Mutations in a nanobody against a Helicobacter DUF7768 protein

The target was a DUF7768 domain-containing protein from Helicobacter: MEEPKLICYVASPVKNILELENYTPKAWQRVMDMAESGCREVKERGYIPLSPVLLFAKVYCEEKQREEALKDGLALLAKCHCFYEVKSAYKSEGVAKEREVAIDLGLALLN

The starting nanobody, numbered sequentially rather than by an antibody scheme, was: QVQLQESGGGLVQAGGSLRLSCAASGNSSALIIVGWYRQAPGKEREFVAAILGWLGTKYADSVKGRFTISRDNAKNTVYLQMNSLKPEDTAVYYCASMPVPYWGQGTQVTVSS

In silico complex, binder last:
Amino acid sequence: MEEPKLICYVASPVKNILELENYTPKAWQRVMDMAESGCREVKERGYIPLSPVLLFAKVYCEEKQREEALKDGLALLAKCHCFYEVKSAYKSEGVAKEREVAIDLGLALLN
Amino acid sequence: QVQLQESGGGLVQAGGSLRLSCAASGNSSALIIVGWYRQAPGKEREFVAAILGWLGTKYADSVKGRFTISRDNAKNTVYLQMNSLKPEDTAVYYCASMPVPYWGQGTQVTVSS
Repeated sequence: MEEPKLICYVASPVKNILELENYTPKAWQRVMDMAESGCREVKERGYIPLSPVLLFAKVYCEEKQREEALKDGLALLAKCHCFYEVKSAYKSEGVAKEREVAIDLGLALLN
Repeated sequence: QVQLQESGGGLVQAGGSLRLSCAASGNSSALIIVGWYRQAPGKEREFVAAILGWLGTKYADSVKGRFTISRDNAKNTVYLQMNSLKPEDTAVYYCASMPVPYWGQGTQVTVSS
């Protein structure tokens, strides 16, 4: 008998990296690498990682879907048990907003 | 495996127009996040335009208002419509899919004065 693992929302920067790195493929690779690294860290701690970056990148394909993506991301955050913020030198208003919502929802902050 | 094929380059006079195409094979989702880049002789490869999924489209300042990026999902093809071309637009143009970069071979655009 095994208890289900808790789900941890992994927040990581996207737009700030892309803007600073002039939208190069290397900038995109860095975005994905950070999300993947955060997910690996959370998995190593015994949680089920959920990254909106990895999940949404090729599913919400159009600018007109931006509001839908933001709304669905918050709905996913509300279904998680924990919140993990990938540490970086990049300031991210998106990650800061996600953290505020996680606190308001009472999620356990892993960092 | 994803393969990207650019086409539509050529020689055109200043003020003219060209439409570049980037067609993907092997994966229908390859062009959801896609960019155009260019490299002029003796210069670094530079960003031109991108479709960034729900983040929308972005253009380099030097092409804004003159170039338009678009996607035709039915044809699995991305276009770069280039209007009001200038000699300084002369370069090899590349498309790249992202986030895992697959690059095309490039297509030459030459704008004569």

Every structure and binding effect described here was computed, and none was measured.

Design 1. Taken on its own, G53Q in the binder's CDR2 was predicted to disfavor binding strongly. The glycine had just brushed target residues Y60, C61, E62 and E63, and with glutamine there the binder could not be placed reliably. The loop probably ran too close to the target to admit a long side chain. The starting sequence remained the working design.

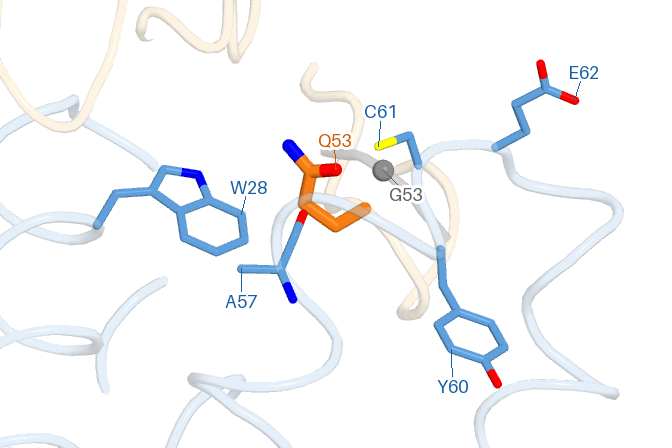
G53Q is shown with the old residue in gray, the new one in orange and target residues W28, A57, Y60, C61 and E62 in blue. The close-ups each come from a single predicted structure, whose polar contacts are dashed; a bond that most other predictions lack is treated as absent in the text.

Design 2. If tested, W54M in CDR2 with M98N in CDR3 was expected to come out about level with the working design. Methionine 54 still lay against target Y60, R66 and A69, but lacked tryptophan's contact with L70 and its backbone hydrogen bond to Y60. Asparagine 98 kept target W28 and let go of P25, while binder I33 and P99 also shed contacts. Why these losses cost so little was unclear. Neither mutation was kept.

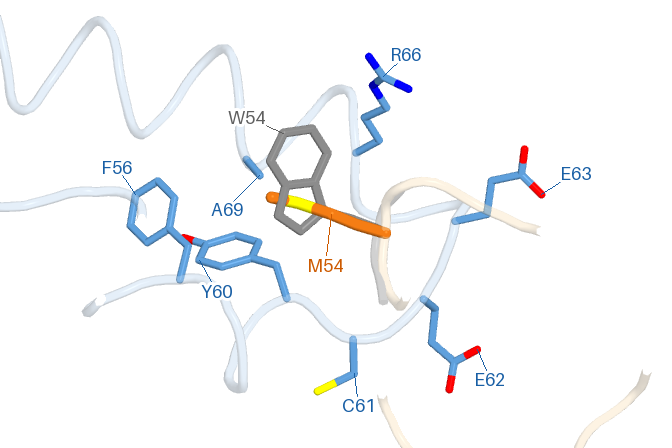
W54M is shown among target residues including Y60, R66 and A69.

Design 3. When L52D and K58R were made in the binder's CDR2, predicted binding went down sharply. Both original side chains had rested on target Y23, and the leucine also on W28. The variant had no dependable binding arrangement. Burying a charged aspartate beside aromatic rings was a plausible cause, though the arginine could have contributed. Both mutations were dropped.

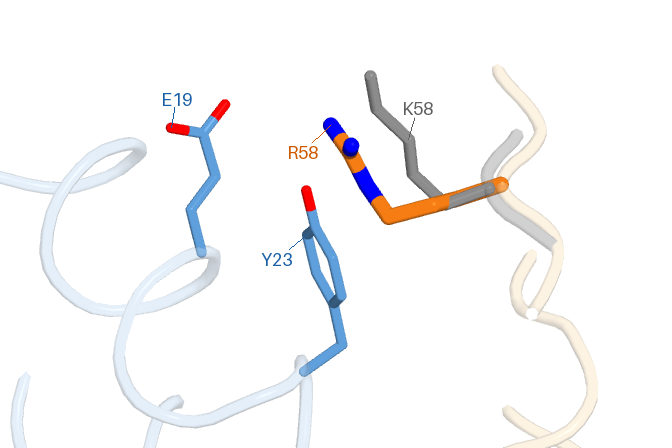
Binder K58R, overlaid on the earlier design's pose, is shown with target E19 and Y23.

Design 4. Provided W54Y was present in CDR2, the binder's hold on the target was predicted to tighten. Tyrosine preserved the backbone-to-backbone hydrogen bond with target Y60 and the packing against Y60, R66 and A69, giving up only L70. No new contact explained the gain, although a smaller ring with a polar tip may have suited the charged surroundings. This became the working design.

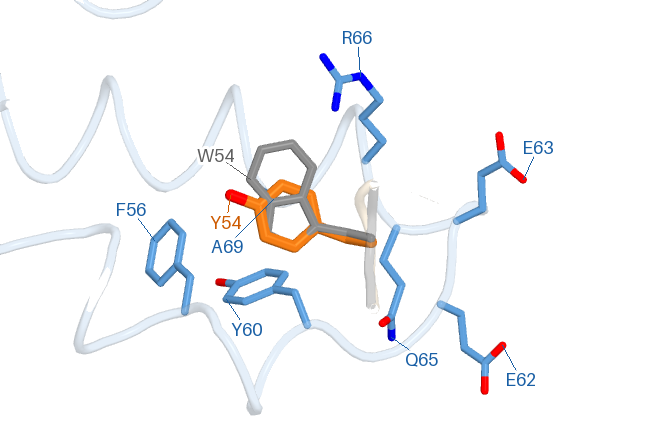
W54Y is shown with target residues including Y60, E63, R66 and A69.

Design 5. The CDR3 variant P99G with P101G was classed as enhancing predicted affinity. Proline 99 had leaned on target W28, M32 and K58, and proline 101 on target P25. Glycine 99 only grazed W28 and K58, and glycine 101 made no lasting contact. Binder I33 also lost target A57, and binder L52 lost target W28. The contacts thus did not explain the improvement, but removing two rigid prolines may have let the loop relax. Both mutations joined W54Y in the working design.

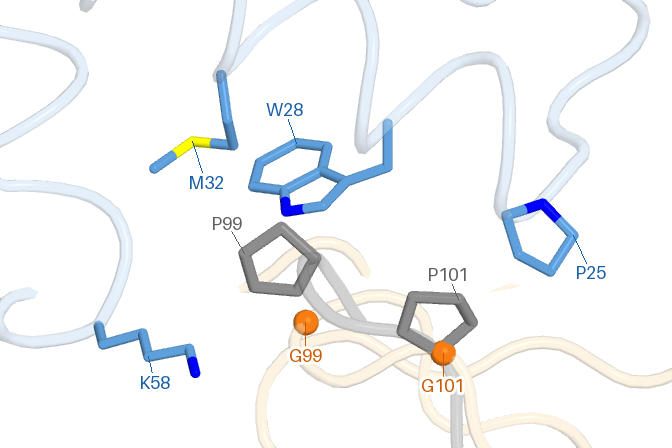
P99G and P101G are shown with target P25, W28, M32 and K58.

Design 6. By itself, M98L in CDR3 appeared to disfavor binding in the prediction. Methionine had lain against target P25 and W28, and leucine added Y23 and T24. Meanwhile, the binder's framework residue Y37 traded packing against target P25 for Y23. The branched leucine perhaps fitted less comfortably than flexible methionine, despite touching more of the target. The working design kept M98.

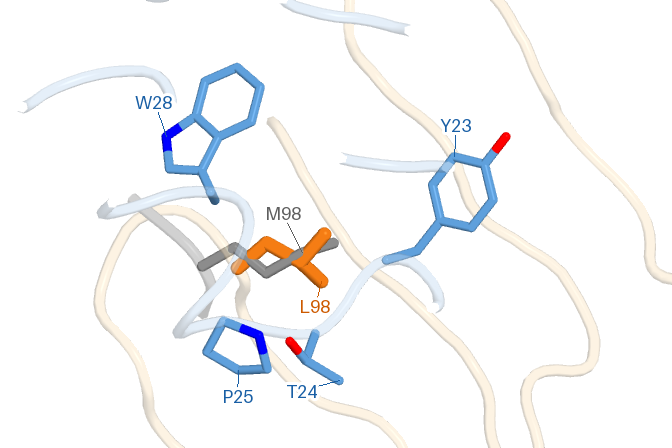
M98L is shown with target Y23, T24, P25 and W28.

Design 7. In a test, G99I with V100T in CDR3 was expected to finish ahead of the working design. Isoleucine settled against target K58, which the glycine had only skimmed, whereas threonine gave up valine's faint touch on that lysine. Binder L55 gained target K15, and binder Y37 lost target P25. Nonpolar contact with the lysines' hydrocarbon stems may have helped, but neither mutation could be credited separately. Both were carried forward.

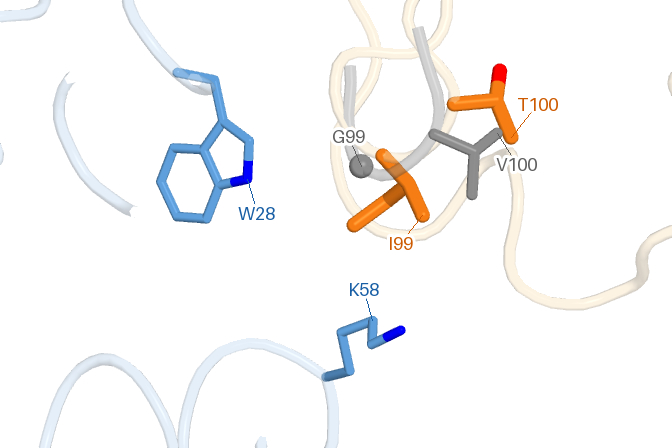
G99I and V100T are shown with target W28 and K58.

Design 8. Making A96G and M98F in CDR3 sent predicted binding steeply down. Glycine lost alanine's light touch on target P25. Phenylalanine kept target Y23, P25 and W28, all of which methionine reached by this stage, and added T24. Binder Y37 regained target P25, while binder L55 lost target K15. A bulky ring, a loosened loop base or both may have shifted the binder. The pair was discarded.

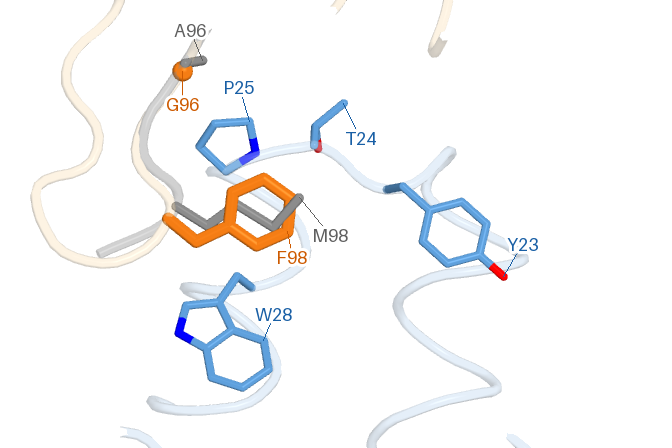
A96G and M98F are shown with target Y23, T24, P25 and W28.

Design 9. With L52V and Y54S present in CDR2, the binder's modelled hold loosened. Valine still met target Y23 but fell short of L18, which leucine had reached in the working design. Serine retained only target R66, losing A69 and both the packing and the backbone hydrogen bond with Y60. Binder M98 picked up target T24, but the two shorter side chains probably left too much surface uncovered. Neither was retained.

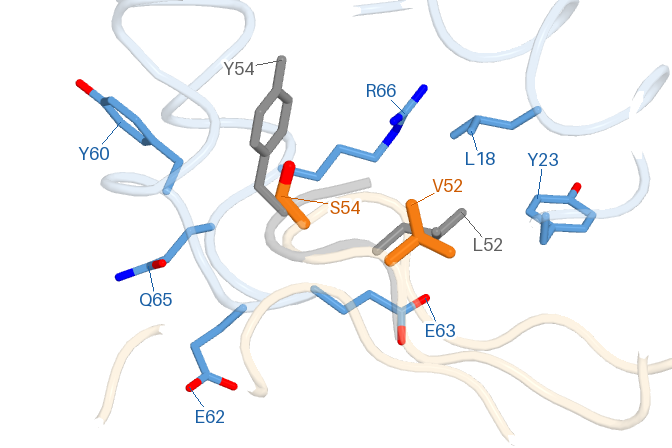
L52V and Y54S are shown with target residues including L18, Y23, Y60 and R66.

Design 10. The CDR2 variant G53L with G56E was predicted to be strongly affinity-lowering. Glycine 53 had skimmed the target from Y60 to E63, and glycine 56 had lightly touched E63. No trustworthy complex emerged for the variant. Crowding at position 53 would fit the G53Q result, and glutamate near the target's acidic E63 may have added repulsion. Both glycines stayed.

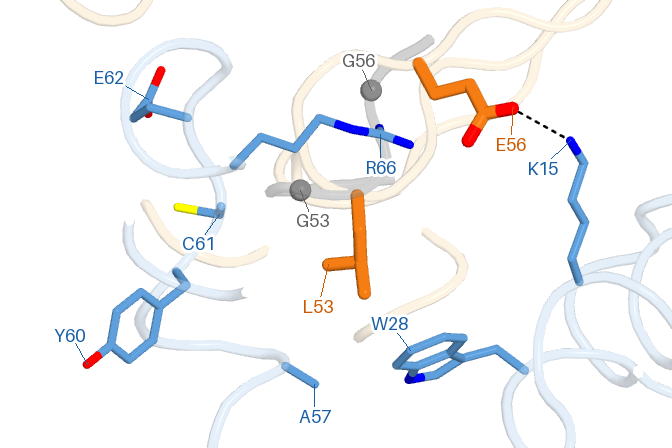
G53L and G56E are shown with target residues including K15, Y60, C61 and E62.

Design 11. Taken together, Y54Q and G56H in CDR2 were computed to disfavor binding heavily. Tyrosine had supplied the backbone hydrogen bond to target Y60 and contact with Y60, R66 and A69, while glycine sat at the edge of target E63. The variant's placement was too uncertain to reveal new contacts. Loss of the ring, loss of glycine's backbone freedom or both could have been responsible. The working design was unchanged.

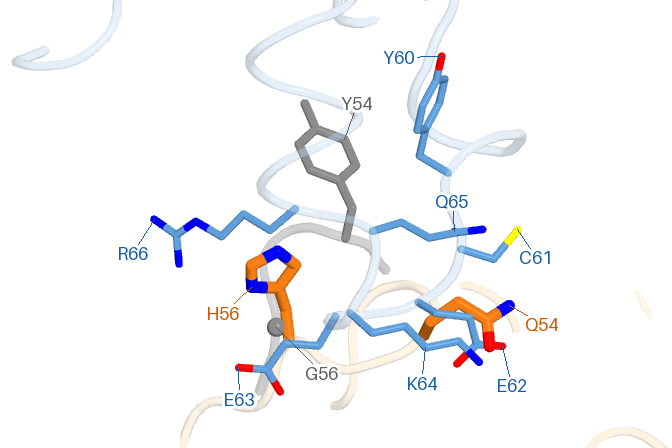
Y54Q and G56H, overlaid on the earlier design's pose, are shown with target residues Y60 through R66.

Design 12. If tested, A96T at the base of CDR3 was expected to fall far behind the working design. Threonine pressed against target P25, which alanine had hardly touched, and binder Y37 gained a hydrogen bond to the backbone of target T24. Elsewhere, binder L55 lost target K15, and the binder's framework R71 lost its salt bridge to target E62. Extra bulk may have tilted the binder, buying local contact at the expense of distant ones. Alanine was retained.

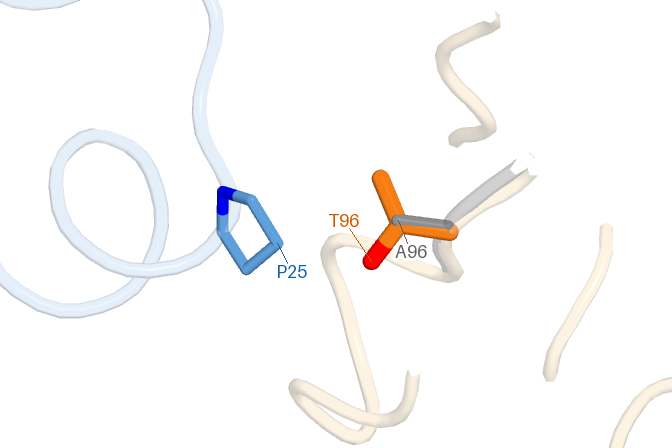
A96T is shown with target P25.

Design 13. Once L52Q was made in CDR2, computed binding dropped a long way. Leucine had spanned target L18 and Y23, whereas glutamine met only Y23, and binder L55 again parted from target K15. Because this mutation stood alone, it tied the loss to position 52, where a polar amide seemed a poor match for a hydrophobic patch. It was not carried forward.

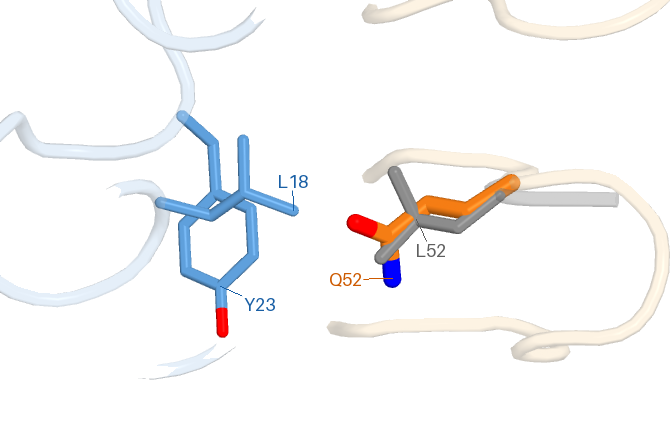
L52Q is shown with target L18 and Y23.

Design 14. Provided CDR2 carried L52Y, the binder's hold was predicted to loosen. Tyrosine kept leucine's contacts with target L18 and Y23 and added W28, and binder Y37 regained target P25. However, binder L55 moved from target K15 to W28, and the salt bridge between binder R71 and target E62 disappeared. The ring apparently suited the patch better than glutamine had, but was large enough to disturb its neighbors. Leucine stayed.

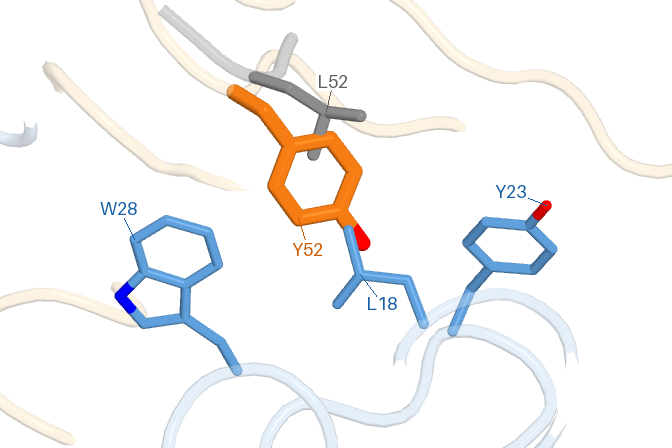
L52Y is shown with target L18, Y23 and W28.

Design 15. The variant with Y54S and K58I in the binder's CDR2 was classed as lowering predicted affinity. Serine kept the packing and backbone hydrogen bond with target Y60 and added a hydrogen bond to that residue's backbone, but lost R66 and A69. Isoleucine rested on target Y23, as lysine had. Together with design 9, this suggested a cost to shrinking position 54, although Y54S was never tried alone. Both mutations were set aside.

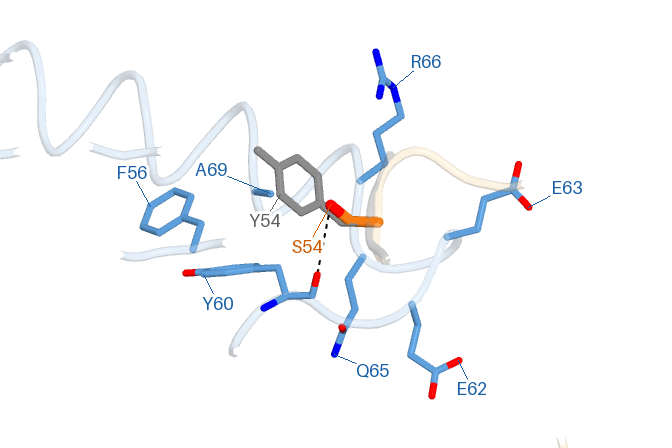
Y54S is shown with target residues including Y60, R66 and A69.

Design 16. As a pair, G53Y in CDR2 and M98L in CDR3 were predicted to disfavor binding severely. Tyrosine lodged against target W28 and C61, where glycine had only brushed Y60 through E63. Leucine kept target P25 and W28 but lost Y23. Binder Y37 lost target T24, binder L55 exchanged target K15 for V14, and binder R71 lost its salt bridge. Binder K58 also came close to the like-charged target K15. The ring may have forced a rearrangement, though M98L had already been unfavorable alone. Neither was kept.

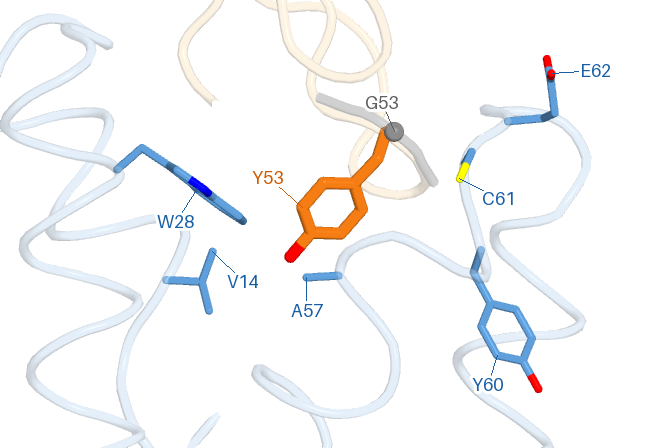
G53Y is shown with target residues including V14, W28, Y60 and C61.

The best design overall was design 7, which differed from the start by W54Y, P99I, V100T and P101G. It was predicted to bind far better than the starting nanobody, and its interface was modelled with confidence.

Its sequence was: QVQLQESGGGLVQAGGSLRLSCAASGNSSALIIVGWYRQAPGKEREFVAAILGYLGTKYADSVKGRFTISRDNAKNTVYLQMNSLKPEDTAVYYCASMITGYWGQGTQVTVSS

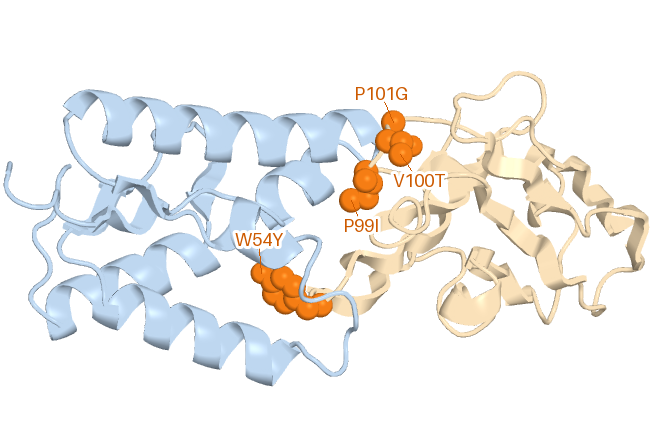
The whole final complex is shown with the target in pale blue, the binder in pale orange and the side chains that differ from the start as orange spheres.

The predictions favored a binder that covered two parts of this target. The first was the largely nonpolar surface formed by target L18, Y23, P25 and W28. Here they preferred a medium-sized hydrophobic leucine at binder position 52 and a flexible methionine at 98, although asparagine at 98 was tolerated in one paired change. Binder I33, Y37, F47, K58 and W103 completed the cover, with Y37 hydrogen-bonded to the backbone of target Y23.

The second was the target stretch from K58 to A69. Tyrosine was the favored residue at binder position 54, pairing its backbone with target Y60 while lying against Y60, R66 and A69. Binder R71 bonded to the backbone of target C61 and formed a salt bridge with target E62, which also took a hydrogen bond from binder N73. Binder I32 and I99 gave target K58 nonpolar partners, as binder L55 did for target K15 elsewhere. In CDR3, the favored I99, T100 and G101 arose through paired mutations, so their separate contributions remained unknown.

The predictions argued against replacing binder G53 with a large side chain, enlarging A96, putting a polar or bulky residue at 52, or using leucine or a ring at 98. Designs with serine or glutamine at 54, or without glycine at 56, also fared poorly, always alongside another mutation. Extra local contact was an unreliable guide, and several designs that gained it while losing the contact with target K15 or the salt bridge to target E62 were predicted to bind more weakly.